Fitting an antibody to the helices of a Sel1 repeat protein

Alanine and glycine give an antibody little to grip, while glutamate and lysine are costly to bury without polar partners. The site on this target, a Sel1 repeat family protein from Plectus sambesii, mixed both kinds of residue with leucines across a mostly helical surface.

The target sequence: MYGMGKGVPQSDEEAVKWSRKAAEQGYAEAQFIMGMMYQEGKGVPQSDEEAVKWYKKAAGQGLAEAQANLGVMYQNGQGVPRSDEEAVKWYKKAAGQGLAEAQAYLALINMEKPGDQ

The starting antibody Fv: VH: EVQLVESGGALVQPGRSLRLSCAASGFTFSKNFMHWVRQAPGKGLEWVSGILGSGETLGYADSVKGRFTISRDNAKNSLYLQVNSLRAEDTALYYCVKGEVERDPKGRVVSYLDYWGQGTLVTVSS VL: DIVMTQFPLSLPVTPGEPASISCRSSQSVVYNKGRQYLDWYLQKPGQSPQLLIYLYSNRFSGVPDRFSGSGSGTDFTLKISRVEAEDVGVYYCMQSYMNYTFGQGTRLEIK

The predicted pose of the binder on its target:
């Protein structure tokens, strides 16, 4: 997505250049976009570790979508050691802001726990 | 099979309180998050609140925040809504609603409101 | 809150004809890899709402294939390819992206 280059035909590389400039200035939405671009390898070489670094910046600023994606990265061990405990902590932050995706992840984790049968 | 039976609705004066209840059966109650959705007479639907199977609250609509409290008792398969400081605009049919969470064939987490009770009517008038 | 606006509010149809209901959100309901958090419900006369479509285009179990959902971003459409008498009622869109908010409803009636 080219949030800054509206109306101009853009390559993934051009979109990354504009998104990176905004992300380096501290805009949480751009930091989240950088995380997704690294996670998918769009305009940059794919890297879960780089994705996590950018998600952490956006999540630290309170962006619910970044908090939910960071939780997924911990749950799957992508770019960080796998940790359901860390995943739940980040999902709770996003869910507390009303993000239904994070609420669904919390519900599913609880359903999959041993002893709930 | 899935059954959701609401109770506790009444005709009350403004400023009073009620406790709405929902008895659930036909599914594993403790594993599903639950919701309250209301519908004023002749009007549309308004989500009120939700609660995880663990008892953690999902939040409240701005129109009821600070006045309503959602809770559940998994041992009794029951969902509750404490409705305090009632106002005329709280007049509505209150639905108990089951939330479903599953993984689709692609492994993605999906969530939706699949079963609704028949509702319990709260009327607030002087 | 994300405001959901439906149109038309009233939709008289002749049985056998197609019907189309539009829903517009005040904000994008697209999340993560293009998932679109828009659901459709039908409330038949005297009944509780029932789920028709979730994640903008997926038919819920038991929903006839004459119902289909489409759309992108903030603009969504529910289509009924051939209206039957049992389709009468009020149709609601609901966003499930951030909290839950419903459209005001579209009343589908037989002419």
């Amino acid at each position: 997505m080219y949030g800054m280059g509206k109306g101009v035909p853009q390559s993934d590389e051009e979109a990354v250049k504009w998104s990176r400039k905004a992300a380096e200035q501290g805009y949480a939405e751009a930091q989240f976009i950088m995380g997704m671009m690294y996670q998918e390898g769009k305009g940059v070489p794919q890297s879960d570790e780089e994705a996590v670094k950018w998600y952490k910046k956006a999540a630290g600023q309170g962006l619910a979508e970044a908090q939910a994606n960071l939780g997924v990265m911990y749950q799957n061990g992508q770019g960080v050691p796998r940790s359901d405990e860390e995943a739940v902590k980040w999902y709770k932050k996003a869910a507390g802001q009303g993000l239904a995706e994070a609420q669904a992840y919390l519900a599913l984790i609880n359903m999959e726990k041993p002893g709930d049968q | 099979e899935v059954q959701l039976v609401e109770s506790g609705g009444a005709l009350v004066q403004p400023g009073r309180s009620l406790r709405l209840s929902c008895a659930a059966s036909g599914f594993t109650f403790s594993k599903n998050f639950m919701h309250w959705v209301r519908q004023a007479p002749g009007k549309g639907l308004e989500w009120v609140s939700g609660i995880l199977g663990s008892g953690e609250t999902l939040g409240y609509a701005d129109s009821v925040k600070g006045r309503f409290t959602i809770s559940r008792d998994n041992a009794k398969n029951s969902l509750y809504l404490q409705v305090n400081s009632l106002r005329a605009e709280d007049t509505a049919l209150y639905y108990c609603v089951k939330g479903e969470v599953e993984r689709d064939p692609k492994g993605r987490v999906v969530s939706y409101l699949d079963y609704w009770g028949q509702g319990t009517l709260v009327t607030v008038s002087s | 809150d994300i405001v959901m606006t439906q149109f038309p509010l009233s939709l008289p149809v002749t049985p056998g004809e197609p019907a189309s209901i539009s829903c517009r959100s005040s904000q994008s309901v697209v999340y993560n890899k293009g998932r679109q958090y828009l659901d459709w419900y039908l409330q038949k006369p005297g009944q509780s709402p029932q789920l028709l479509i979730y994640l903008y285009s997926n038919r819920f179990s038991g929903v006839p294939d004459r119902f289909s959902g489409s759309g992108s971003g903030t603009d969504f459409t529910l289509k009924i390819s051939r209206v039957e008498a049992e389709d009468v009622g009020v149709y609601y869109c609901m966003q499930s992206y951030m909290n839950y908010t419903f459209g005001q409803g579209t009343r589908l009636e037989i002419k």

All structures and effects described here came from computation, not from experiment. Binder residues carry H: for the heavy chain or L: for the light chain, target residues have no prefix, and numbering is sequential along each chain. Each mutant was compared with the template, meaning the best design up to that point.

1. The first mutant combined Y to S at position L:37 in CDR-L1 with Y to F at position L:97 in CDR-L3. The tyrosines had hydrogen-bonded to E101 and E65, respectively. After these edits, the binder showed a predicted loss in affinity. L:S37 made no steady contact, while L:F97 kept its packing and its backbone bond to A100 but lost the bond to E65. Removing partners from the glutamates may have been the cost.

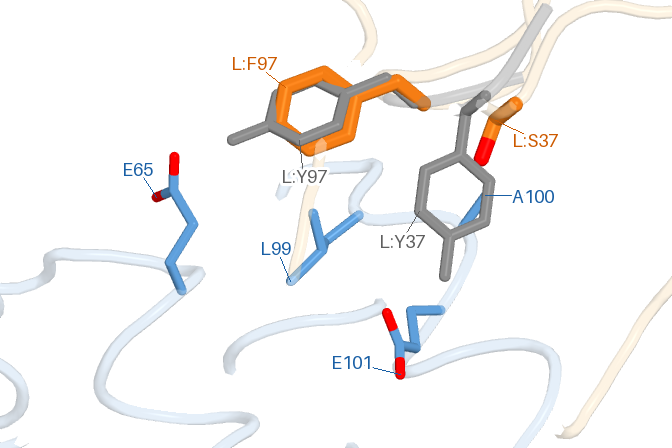
Y to F at L:97 and Y to S at L:37, with old side chains in gray, new ones in orange, and target residues E65, L99, A100 and E101 in blue. Each close-up shows one of several predicted models, with close polar atoms joined by dashes; the text goes by what most predictions agree on, which may be fewer bonds.

2. Next came L to V at position H:52 in CDR-H2 and K to N at position L:33. The leucine had rested on L106 and A107, and the lysine had grazed E40. The computed effect on binding was unfavorable. L:N33 found a hydrogen bond to E101, but H:V52 had no lasting contact, suggesting that valine was too short for this nonpolar patch.

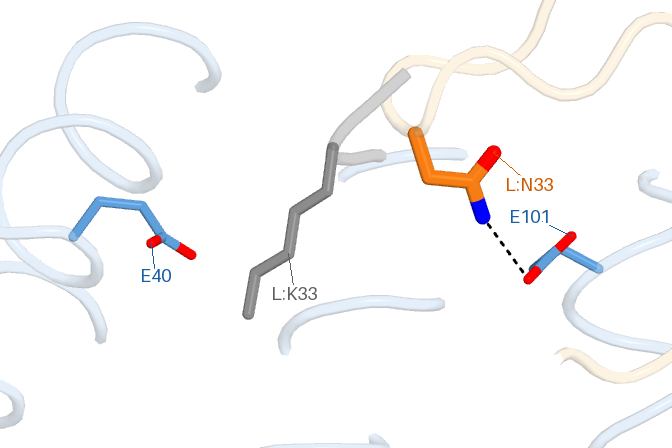
K to N at L:33, with target residues E40 and E101.

3. CDR-L1 received N to S at position L:32 and R to N at position L:35. The asparagine had only brushed M36, while the arginine had made a salt bridge with E101 and a hydrogen bond to Y105. The pair was a predicted improvement and became the template. L:S32 sat against F32 and bonded to E65 through both backbone and side chain, whereas L:N35 hardly reached E101. The small serine's fit may have outweighed the lost salt bridge.

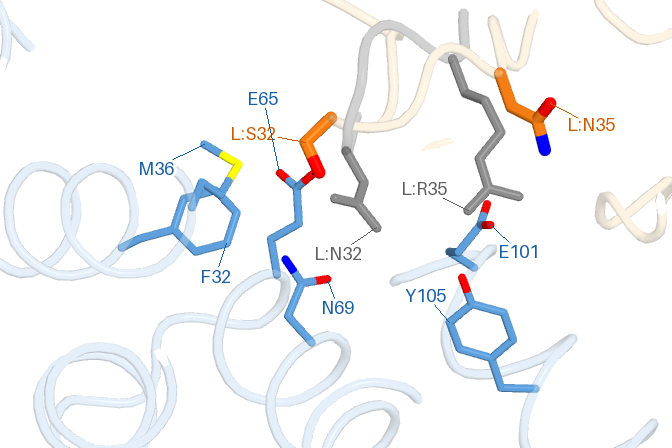
N to S at L:32 and R to N at L:35, with target residues including F32, E65, E101 and Y105.

4. This mutant paired Y to F at position L:97 with Y to A at position L:100. The old side chains had hydrogen-bonded to E65 and Q103, respectively. The binder's modelled hold loosened greatly, and the complex could not be predicted with confidence. Losing those polar contacts together was a plausible cause, though no reliable structure could confirm it.

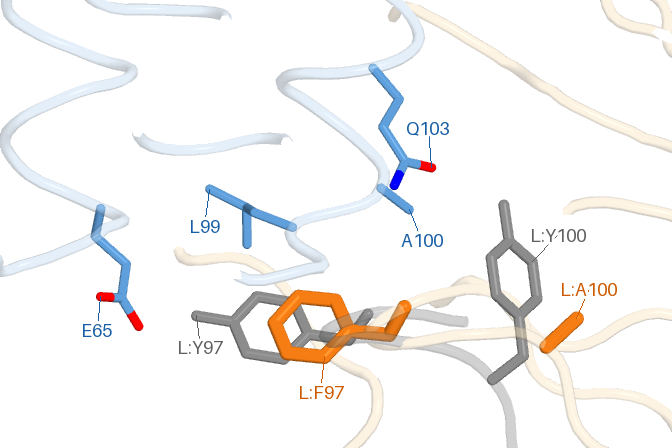
Y to F at L:97 and Y to A at L:100, with target residues E65, L99, A100 and Q103.

5. The edits were S to G at position L:32 and Y to P at position L:97. Both old residues had bonded to E65, and the tyrosine's backbone had paired with that of A100. Predicted affinity weakened sharply, and no trustworthy binding geometry emerged. Glycine has no hydroxyl, and proline has neither a hydroxyl nor a backbone NH, so either could have disrupted these bonds.

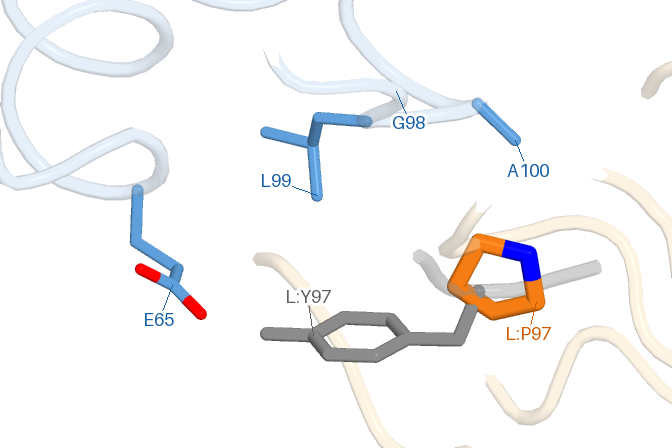
Y to P at L:97, with target residues E65, G98, L99 and A100.

6. The heavy chain took F to L at position H:33 in CDR-H1 and V to I at position H:101 in CDR-H3. The phenylalanine had lain against Q103 and A107, the valine against A104 and L108. Computed affinity fell below the template's. H:I101 added contact with A107, but H:L33 only skimmed that residue, and L:S32 lost its contact with F32 and its backbone bond to E65. Leucine perhaps covered the helix less well than a flat ring.

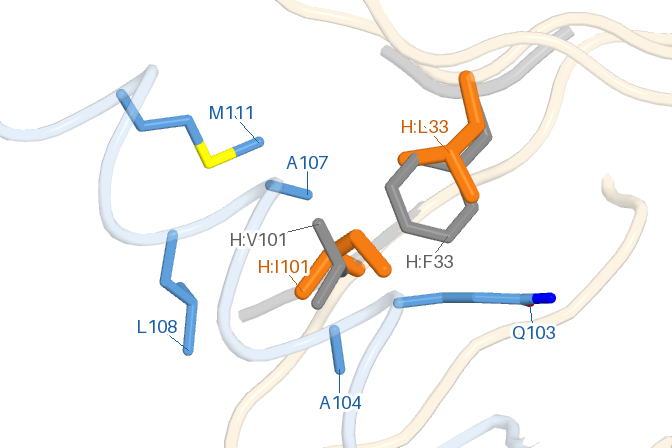
V to I at H:101 and F to L at H:33, with target residues including Q103, A104, A107 and L108.

7. CDR-L3 received S to W at position L:96 and Y to R at position L:100. The serine had scarcely met A100, and the tyrosine had bonded to Q103. The predicted effect on binding was about neutral, so the template stayed. L:W96 leaned on A100 and L:R100 preserved the bond to Q103, while contacts elsewhere came and went. The gains and losses apparently balanced.

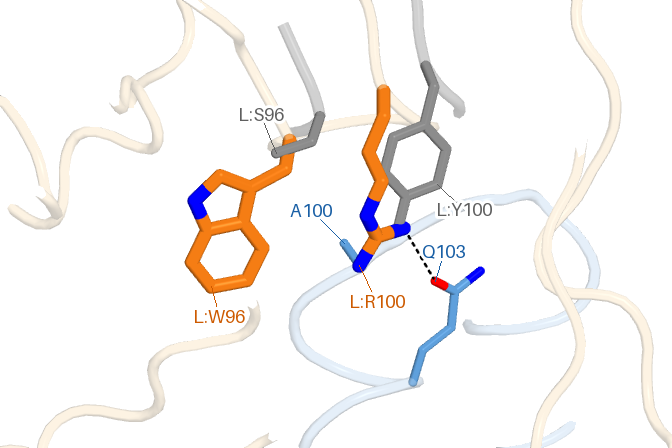
Y to R at L:100 and S to W at L:96, with target residues A100 and Q103.

8. Here E to V at position H:56 accompanied S to D at position L:32. The glutamate had formed a salt bridge with K92, and the serine had touched F32 and bonded to E65. This was predicted to be a major setback, and the binder could not be placed reliably. Valine cannot form a salt bridge, and aspartate would probably repel E65, so either edit could have been responsible.

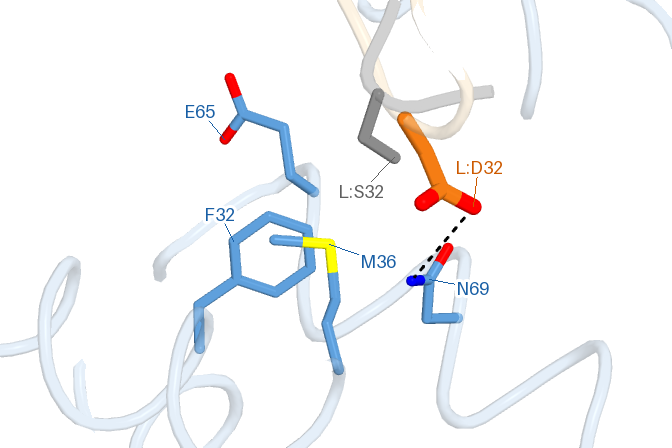
S to D at L:32, with target residues F32, M36, E65 and N69.

9. This mutant carried F to W at position H:33 and Y to W at position L:31. The phenylalanine had contacted Q103 and A107, while the tyrosine had lain against E65 and E101 and bonded to N69. The predicted grip on the target slackened severely. There was no dependable model to inspect, but the larger rings may not have fitted against the helices.

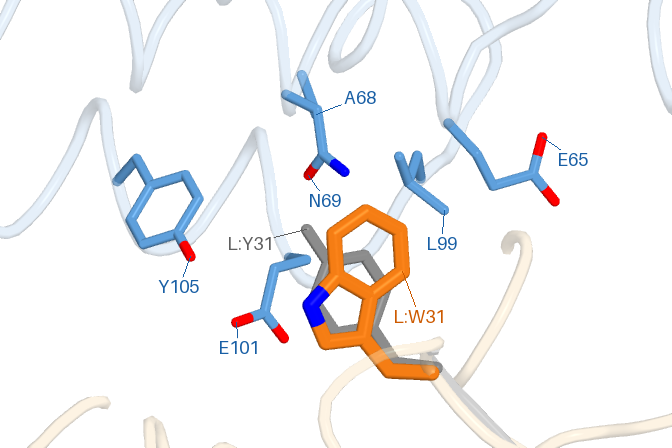
Y to W at L:31, with target residues including E65, N69 and E101.

10. The edits were V to S at position H:109 in CDR-H3 and S to Q at position L:96. The valine had covered E101, A104 and Y105, and the serine had brushed A100. Expected affinity for the target weakened. H:S109 kept only Y105, and L:Q96 remained marginal. Reduced nonpolar packing at H:109 seemed the likelier explanation.

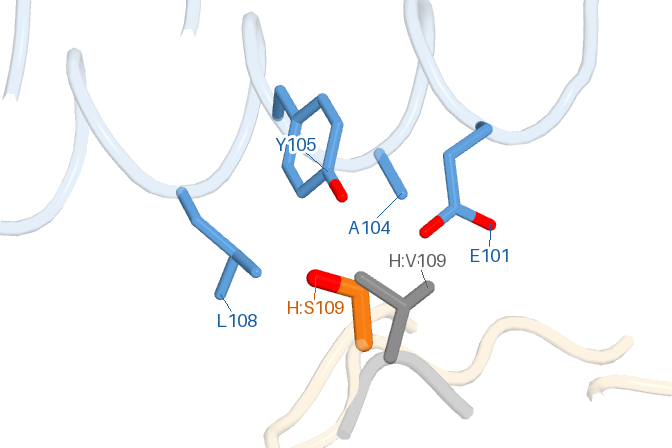
V to S at H:109, with target residues E101, A104, Y105 and L108.

11. Next were S to N at position H:54 and Y to N at position L:97. The serine had just reached N110, while the tyrosine had engaged E65, L99 and the backbone of A100. The binder showed a large predicted loss in affinity and had no convincing placement. Asparagine probably could not both cover L99 and reach E65, although the H:54 edit may also have contributed.

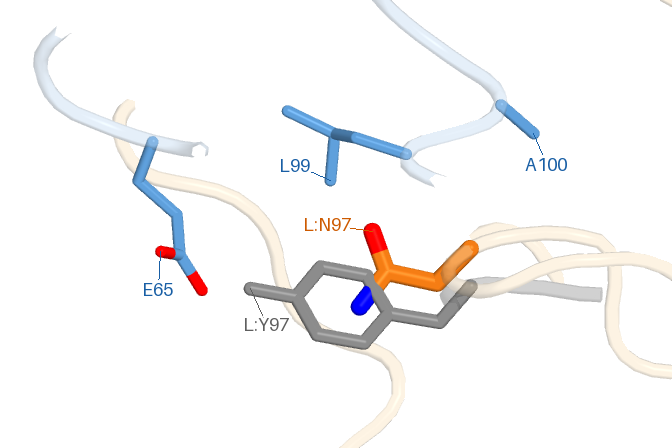
Y to N at L:97, with target residues E65, L99 and A100.

12. This mutant joined V to P at position H:109 with N to Y at position L:99. The valine had touched E101, A104 and Y105, and the asparagine had made a backbone bond with G98. The computed effect was favorable, and both edits entered the template. H:P109 extended its packing to L108. L:Y99 kept the backbone bond, lay over Q97 and G98, and bonded to the backbone of G96, while H:S30 and H:K31 gained bonds to N110 and M111. Fuller coverage of the surface probably helped, though neither edit was tested alone.

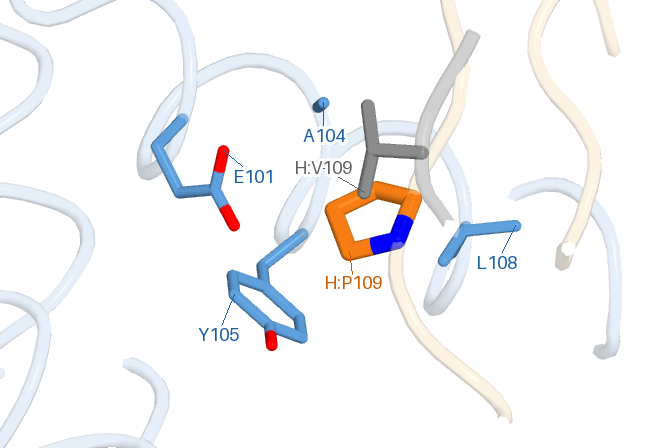
V to P at H:109, with target residues E101, A104, Y105 and L108.

13. CDR-L1 took Y to N at position L:31 and Y to G at position L:37. L:Y31 had contacted E65, N69, L99 and E101, and L:Y37 had rested on A100 and bonded to E101. The prediction was an improvement, and this mutant became the template. The new residues made little or no contact, but L:K33 gained a salt bridge with E101 and a hydrogen bond to N69, and L:S32 regained its backbone bond to E65. Removing the rings may have let the loop settle and the lysine reach in.

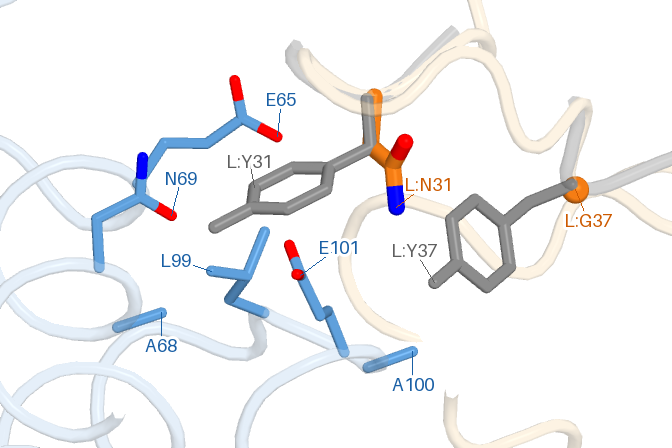
Y to N at L:31 and Y to G at L:37, with target residues including E65, N69, A100 and E101.

14. Here S to T at position H:54 came with P to Y at position H:109. The serine had grazed N110, and the proline had sat on A104, Y105 and L108. The modelled hold became much looser. H:T54 stayed peripheral, H:Y109 touched E101 and A104 but left Y105 and L108, and H:S30 lost its bond to N110. The tyrosine was possibly too bulky for the proline's seat.

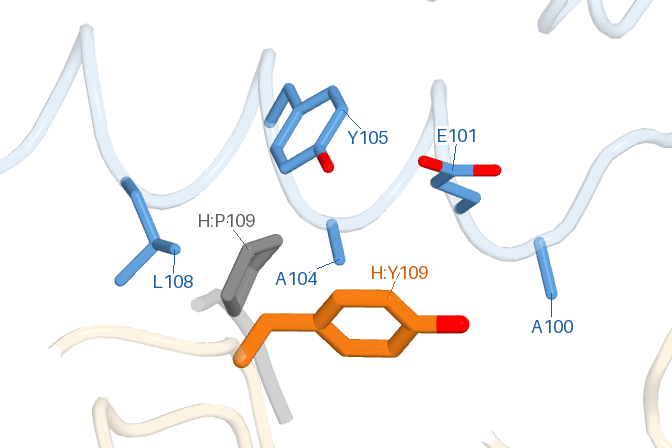
P to Y at H:109, with target residues including E101, A104, Y105 and L108.

15. The edits were E to Q at position H:56 and P to W at position H:109. The glutamate had paired with K92, and the proline had contacted A104, Y105 and L108. Predicted affinity weakened greatly. H:Q56 still touched K92 but without the salt bridge, H:W109 lost A104, and H:V101 lost A107. Both the missing charge and the added bulk could have mattered.

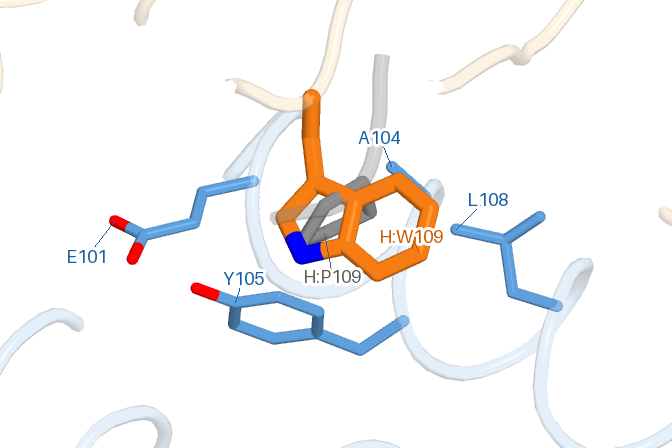
P to W at H:109, with target residues E101, A104, Y105 and L108.

The best design overall was mutant 13, which carried the edits of mutants 3, 12 and 13. Its predicted binding was far better than that of the starting antibody, and its interface was modelled with confidence.

Its sequence: VH: EVQLVESGGALVQPGRSLRLSCAASGFTFSKNFMHWVRQAPGKGLEWVSGILGSGETLGYADSVKGRFTISRDNAKNSLYLQVNSLRAEDTALYYCVKGEVERDPKGRPVSYLDYWGQGTLVTVSS VL: DIVMTQFPLSLPVTPGEPASISCRSSQSVVNSKGNQGLDWYLQKPGQSPQLLIYLYSNRFSGVPDRFSGSGSGTDFTLKISRVEAEDVGVYYCMQSYMYYTFGQGTRLEIK

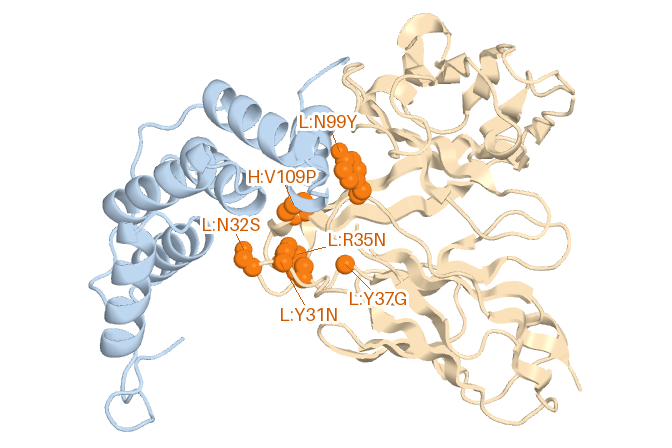
The whole final complex, with the target in pale blue, the binder in pale orange, and side chains that differ from the start as orange spheres.

Because edits always came in pairs, what this target wanted at any single position remained an inference. Along the helix from Q103 to M111, the predictions favored fitted nonpolar side chains: H:F33, H:L52, H:V101 and a compact proline at H:109. Complementary charges flanked that patch, with H:E56 facing K92 and the untested H:R103 facing E112.

In the light chain, the predictions favored tyrosines at L:97 and L:99, which combined packing with backbone bonds along G96 to A100, and a hydrogen-bond partner for Q103 at L:100. CDR-L1 did best with smaller residues at L:31, L:35 and L:37, serine at L:32 beside E65, and lysine at L:33 paired with E101.

The changes to avoid, judging by the mutants predicted to bind worse, were replacing L:Y97 or H:F33, removing the charge at H:56, shortening H:L52, placing aspartate or glycine at L:32 or tryptophan at L:31, and giving H:109 either a serine or a large aromatic ring.